Mutating a helical minibinder against RecX

A tyrosine stands out on the bacterial regulatory protein RecX, offering both an aromatic ring to pack against and a hydroxyl for hydrogen bonding. It belongs to the largely helical site addressed by our 94-residue minibinder. All structures and binding effects described here come from computation, not from experiment.

Target sequence: MNLGPDEAYHKAQDLLARRNHFSTELRQKLKVRGFAATDIDSAIDRLTEYGYLDDLNNGRQLAANYLWQKGYGRLMIAQRLRKKGLSAALVQQITAELFAGVSATELEKLFSRLSRKARGDIYTYLYRRGFLPEEIESFVTRYREGYFEG

Starting binder: MRRLRRLRRRFARRMERLFDRLQRLDDLTTLEEIEALYREYQAILAEMQRAAARSGGSAELIDLTEFFRFFGDLRFRFQLWRYRRRQRRRRRAA

Co-folded model of the target and the binder:
Amino acid sequence: MNLGPDEAYHKAQDLLARRNHFSTELRQKLKVRGFAATDIDSAIDRLTEYGYLDDLNNGRQLAANYLWQKGYGRLMIAQRLRKKGLSAALVQQITAELFAGVSATELEKLFSRLSRKARGDIYTYLYRRGFLPEEIESFVTRYREGYFEG
Amino acid sequence: MRRLRRLRRRFARRMERLFDRLQRLDDLTTLEEIEALYREYQAILAEMQRAAARSGGSAELIDLTEFFRFFGDLRFRFQLWRYRRRQRRRRRAA
């Protein structure tokens, strides 16, 4: 067989040259190609050591995009990061960091933008996007009073 | 290691399917339905806690259990808040 740890590493490098991957994605692609688990582990460890794989940093960027570009709340972001294969610990760290850095003003601007796209009850719309009740209630109360009609 | 990984995967799928059901609840959802889902949720958490104990305290299984407890508790808090909001609106309309 021509499959070994160096071949797994080189294939992983080829895949990363095309785009970033989470470690779990890369493991699955290598597994499908027939590499042994120990060879995959070795390749992942080398790429992580050299900084070519960084699940934490890649997850941070994806989570920020989910919030600011897609308009997803913390419940939905956590679910989507888990589906990408990030560990529970990393997902909790990433979502906690992200939302600790969000000001009330930033959140209000986001909700104002989302409200223009909402069909039906804005409460239900924001709930389905994964925002927390205290986030939604503050905005909806001010929206109902006409504060954000501008 | 493989057995523990498969076990974690099975628990994650069960809990994620439950979270999907919670996400799809609507304005006709009764308190009894929310409570039934909560009992299901607690049963899965209890199974995970027992599995962690039997595995000698696997860090990955403990982390997964804490993750689902944290985000699950938030999701159920939201369902109860949403239910109470519906009840307040119905009382004002009457």

That tyrosine is RecX Tyr127. The starting binder lays its third helix across the site, which also includes RecX Leu75, Ala78 and Pro133, while its first helix adds hydrogen bonds. Every mutation is made in the binder and compared with the current lead, initially the starting design.

Q: What happens on mutating Ile44 to Leu, in the second helix?

A: Predicted binding is reduced. Ile44 has no steady contact with RecX, yet the variant cannot be placed reliably on the target. The contacts do not explain this.

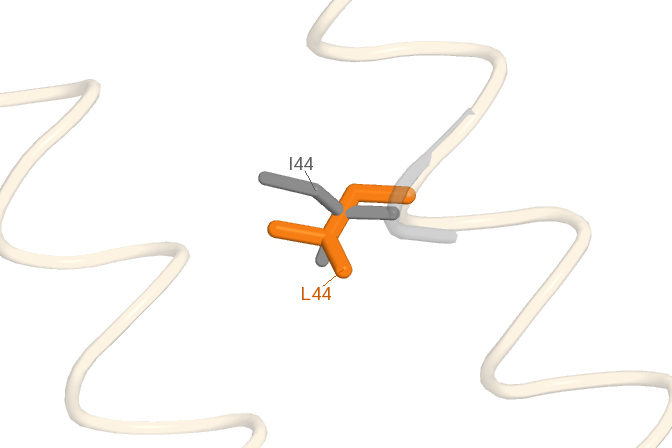
Ile44 to Leu, with no RecX residue near enough to draw; close-ups show the old side chain in gray, the new in orange and target residues in blue. These views use one predicted model apiece and draw its polar contacts as dashes; the discussion ignores those that don't recur across predictions.

Q: How does Leu64 to Pro, early in the third helix, fare?

A: The modelled interface deteriorates. Leu64 only grazes RecX Arg82 and Ala88, and with proline the binding position becomes uncertain. Proline lacks the backbone hydrogen that a helix uses, so it may distort this stretch.

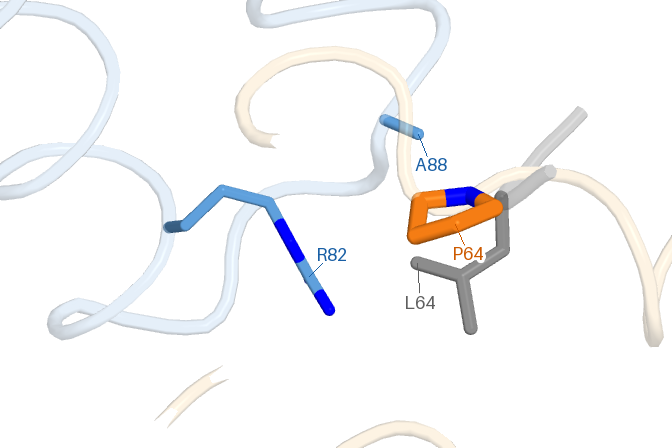
Leu64 to Pro, overlaid on the earlier pose, with RecX Arg82 and Ala88.

Q: What about Glu66 to Ile, on the same helix?

A: Predicted affinity is lower. Glu66 brushes RecX Gln92, and the isoleucine design finds no dependable arrangement. A polar side chain may suit this edge of the interface better than a hydrophobic one.

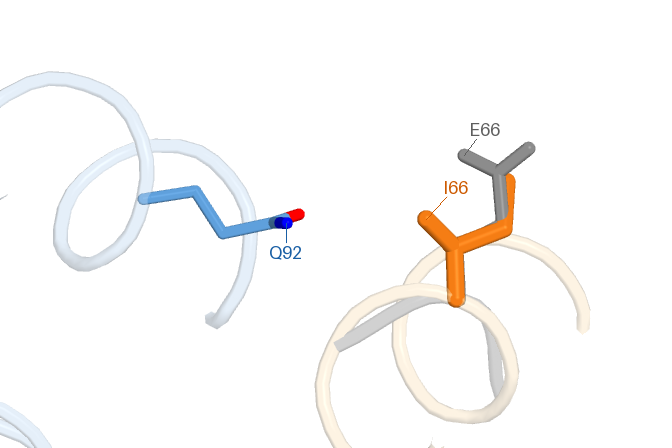
Glu66 to Ile, overlaid on the earlier pose, with RecX Gln92.

Q: What does Ser58 to Asp do in the loop before the third helix?

A: Predicted binding is improved, and this design becomes the current lead. Neither residue makes lasting contact with RecX, so any benefit is presumably indirect. Aspartate can stabilize the start of a helix, which is one possible reason.

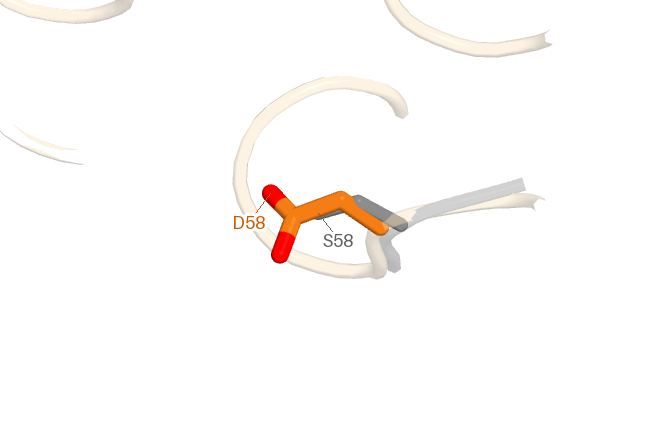
Ser58 to Asp, with no RecX residue close enough to be shown.

Q: What follows from Arg85 to Ile, late in the third helix?

A: The mutation is predicted to be severely damaging. In the current lead, Arg85 sits near the like-charged RecX Arg144, but removing that apparent repulsion leaves the complex poorly defined. In the starting design, Arg85 also packs against RecX Tyr123 and pairs with Asp121, so a long, charged side chain may be worth its cost.

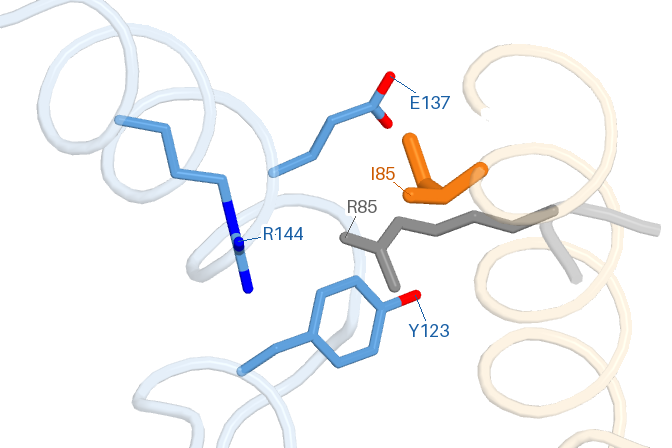
Arg85 to Ile, with RecX Tyr123, Glu137 and Arg144.

Q: What is the effect of Leu64 to Val?

A: Predicted affinity drops. The light touch of Leu64 on RecX Arg82 and Ala88 gives way to an uncertain placement. Valine and proline are both smaller than leucine and less suited to a helix, and either property could account for the two results.

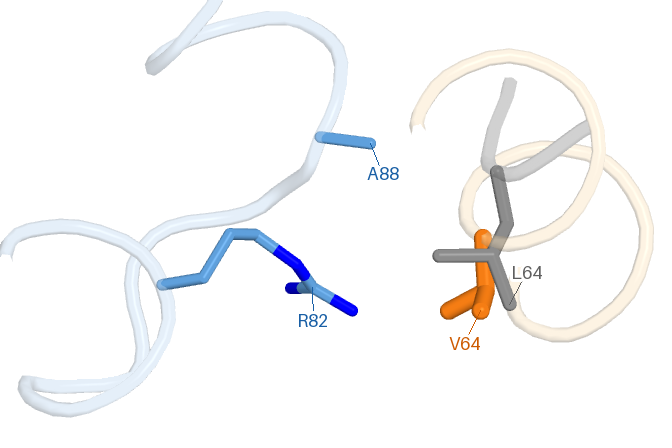
Leu64 to Val, with RecX Arg82 and Ala88.

Q: How does the design respond to Glu66 to Phe?

A: The modelled interface deteriorates sharply. Glutamate only skims RecX Gln92, but with the aromatic ring no reliable complex emerges. Both hydrophobic replacements do poorly, suggesting that polarity or negative charge matters here.

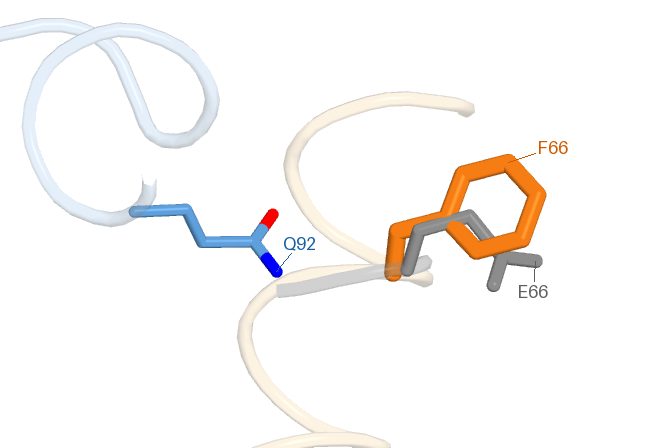
Glu66 to Phe, with RecX Gln92.

Q: What comes of Phe71 to Ile, midway along the third helix?

A: Predicted binding is greatly improved, making this the current lead, with Asp58 retained. Phe71 rests against RecX Leu75 and Ala78, whereas isoleucine keeps only Leu75. Elsewhere, binder Asp63 gains a salt bridge to RecX Arg82, packing against Ser87 and a hydrogen bond to the Ala88 backbone. In the first helix, binder Asp20, Leu22 and Gln23 lose their hydrogen bonds to RecX Gln79, Tyr127 and Arg128, respectively. The smaller side chain plausibly lets the third helix settle into a better position.

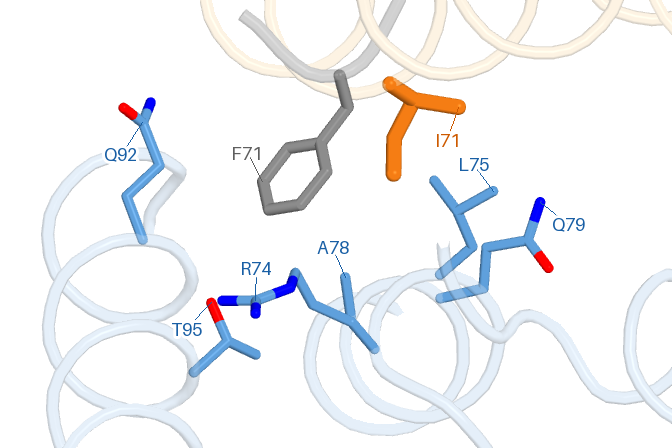
Phe71 to Ile, with nearby RecX residues including Leu75, Ala78 and Gln79.

Q: Next door, what does Phe70 to Glu do?

A: Predicted affinity is much lower. Phe70 lies against RecX Gln92, and the glutamate design has no well-defined position on the target. A charge probably cannot replace the broad nonpolar face of the ring.

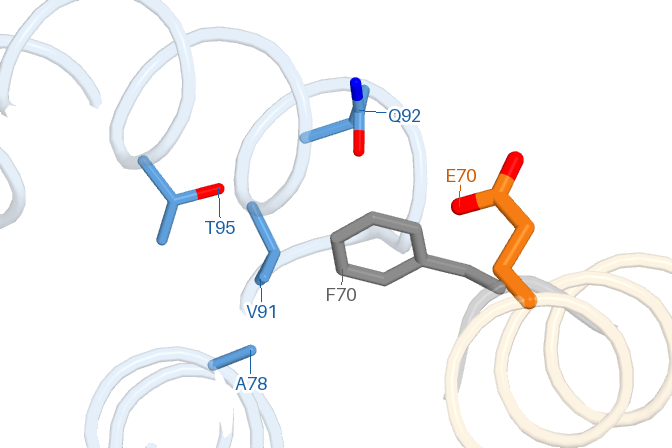
Phe70 to Glu, with RecX Ala78, Val91, Gln92 and Thr95.

Q: Further along the helix, how does Trp81 to Arg perform?

A: It is predicted to be highly damaging. Trp81 packs against RecX Tyr123, Pro133 and Glu137. Arginine keeps Pro133 and forms a salt bridge with Glu137, but gives up Tyr123, and binder Gln79 loses its hydrogen bond to RecX Tyr127. The new charge pair apparently cannot make up for the missing ring.

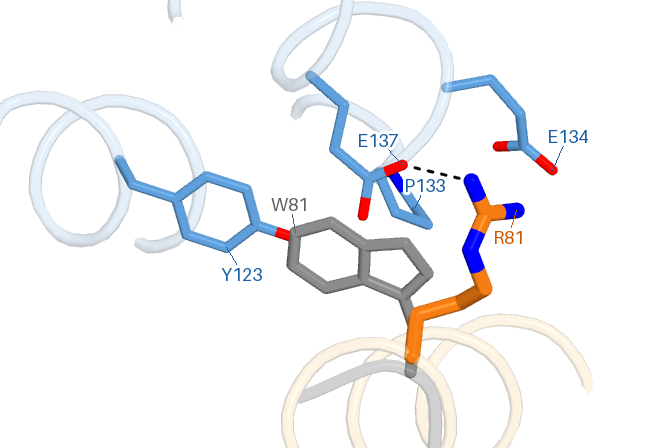
Trp81 to Arg, with RecX Tyr123, Pro133, Glu134 and Glu137.

Q: What happens with Phe70 to His?

A: Predicted binding is greatly reduced. In place of phenylalanine's packing on RecX Gln92, the model gives only a doubtful arrangement. Histidine is aromatic but smaller and more polar, so together with the glutamate result this points to a need for hydrophobic bulk.

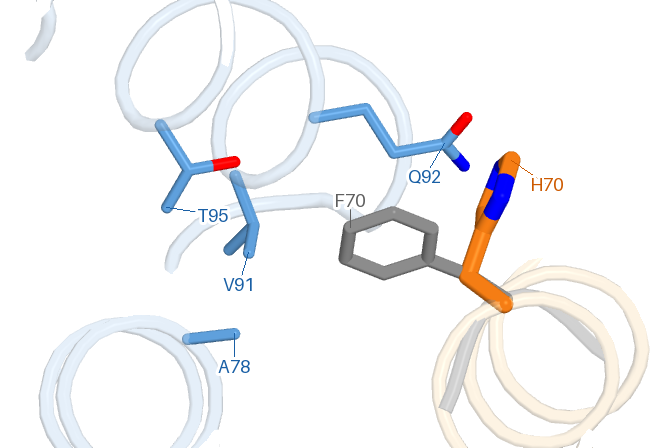
Phe70 to His, overlaid on the earlier pose, with RecX Ala78, Val91, Gln92 and Thr95.

Q: And Trp81 to Ile?

A: The modelled interface deteriorates badly. Without tryptophan spanning RecX Tyr123, Pro133 and Glu137, the binder cannot be positioned with confidence. Neither isoleucine nor arginine substitutes for it, so the wide, flat ring system seems to be what counts.

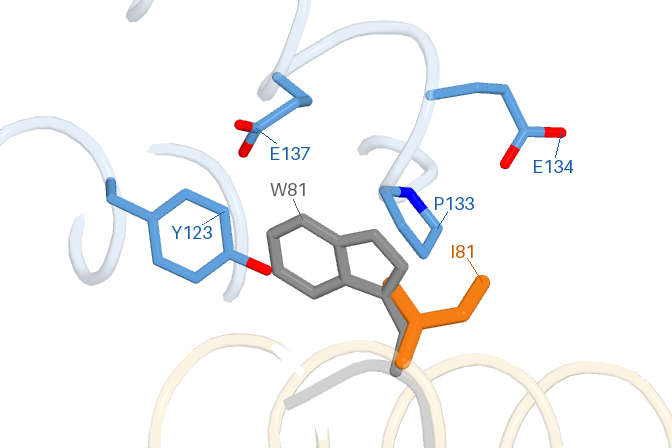
Trp81 to Ile, overlaid on the earlier pose, with RecX Tyr123, Pro133, Glu134 and Glu137.

Q: What results from Phe67 to Arg, in the third helix?

A: Predicted affinity falls steeply. Phe67 nestles against RecX Ala78, Gln79 and Arg82, while the arginine design has no trustworthy placement. It likely sacrifices nonpolar packing and brings a positive charge up to RecX Arg82.

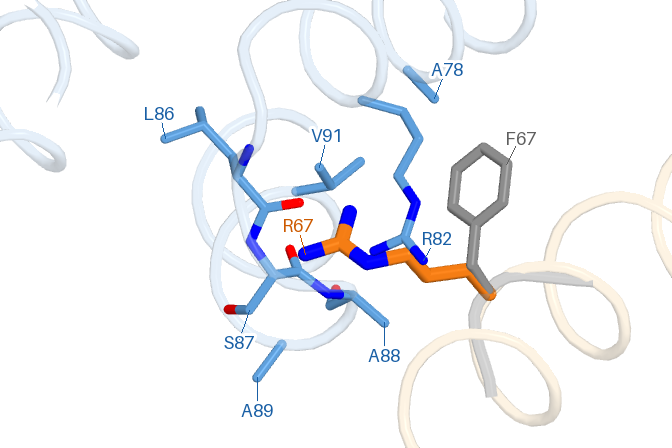
Phe67 to Arg, overlaid on the earlier pose, with RecX residues including Ala78, Arg82, Ala88 and Val91.

Q: What results from Phe67 to Trp?

A: The mutation is predicted to be advantageous, and it joins Asp58 and Ile71 in the current lead. Tryptophan keeps the contacts with RecX Ala78, Gln79 and Arg82 and also reaches Val91. Binder Phe70 now packs on RecX Ala78, although binder Gln79 loses its hydrogen bond to RecX Tyr127. The larger ring appears to fill this patch more fully.

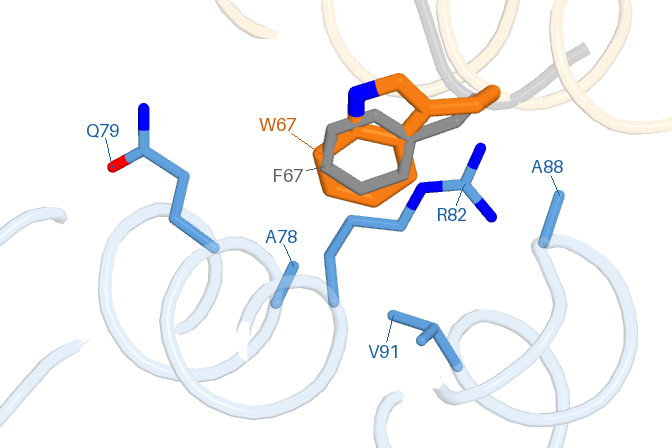
Phe67 to Trp, with RecX Ala78, Gln79, Arg82, Ala88 and Val91.

Q: How does Phe78 to Tyr, on the same face of the helix, compare?

A: Predicted binding is essentially unchanged, and the current lead keeps Phe78. Both rings sit against RecX Tyr127 and Pro133, and the added hydroxyl gains no evident partner.

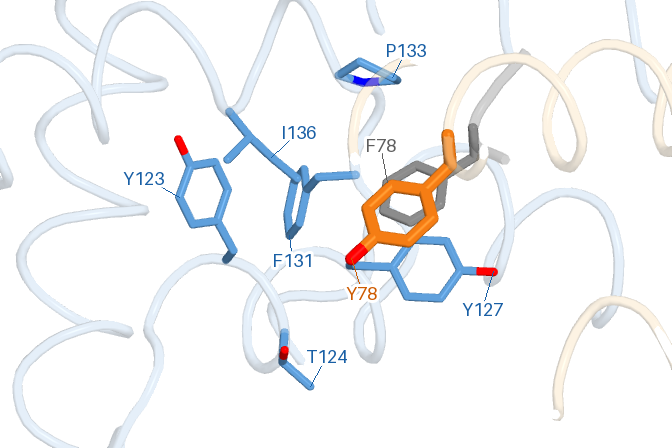
Phe78 to Tyr, with surrounding RecX residues including Tyr123, Tyr127 and Pro133.

Q: What does Arg77 to Gln do at the neighbouring position?

A: It is predicted to be tolerated, with about the same result, so Arg77 stays. Arginine forms a salt bridge with RecX Glu134, whereas glutamine merely grazes Pro133. That bridge seems to contribute little, perhaps because water competes for the charges.

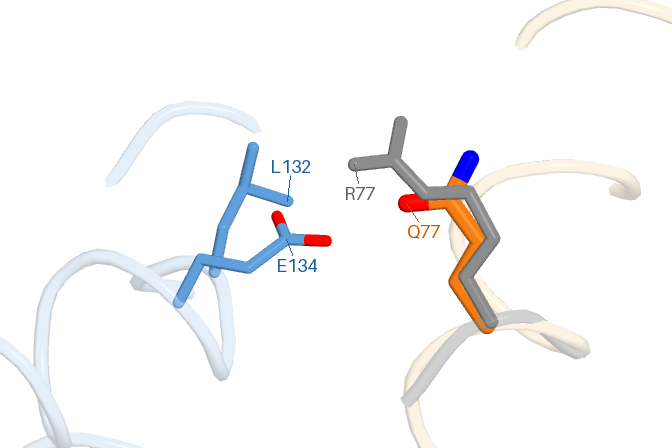
Arg77 to Gln, with RecX Leu132 and Glu134.

The best design overall combines Ser58 to Asp, Phe71 to Ile and Phe67 to Trp. Its predicted binding is greatly improved over the start, and its interface is modelled with confidence.

Final binder: MRRLRRLRRRFARRMERLFDRLQRLDDLTTLEEIEALYREYQAILAEMQRAAARSGGDAELIDLTEWFRFIGDLRFRFQLWRYRRRQRRRRRAA

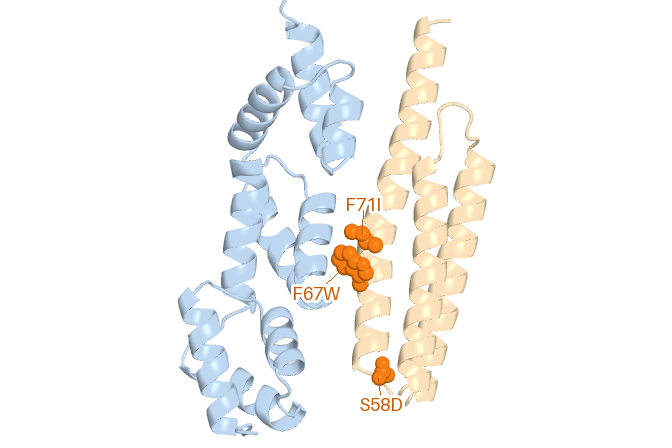
The final complex, with RecX in pale blue, the binder in pale orange and the mutated side chains as orange spheres.

For this target, the predictions favor a binder helix carrying large rings and compact hydrophobic groups. Binder Trp67 covers the patch from RecX Ala78 to Val91, Phe70 meets Ala78 and Gln92, and Ile71 and Leu74 rest on Leu75. Further along, Phe or Tyr at binder position 78 suits RecX Tyr127 and Pro133, and Trp81 packs on Tyr123 and Pro133 while hydrogen bonding to Glu137.

Around this core, the models pair binder Asp63 with RecX Arg82 and binder Arg88 with RecX Glu137, though neither binder position is tested by mutation. They also favor Ile44, Asp58, Leu64, Glu66 and Arg85 in the binder, while position 77 accepts Arg or Gln. The predictions argue against charged or small polar replacements for the rings at binder positions 67, 70 and 81, isoleucine at 81 or 85, proline or valine at 64, and hydrophobic residues at 66.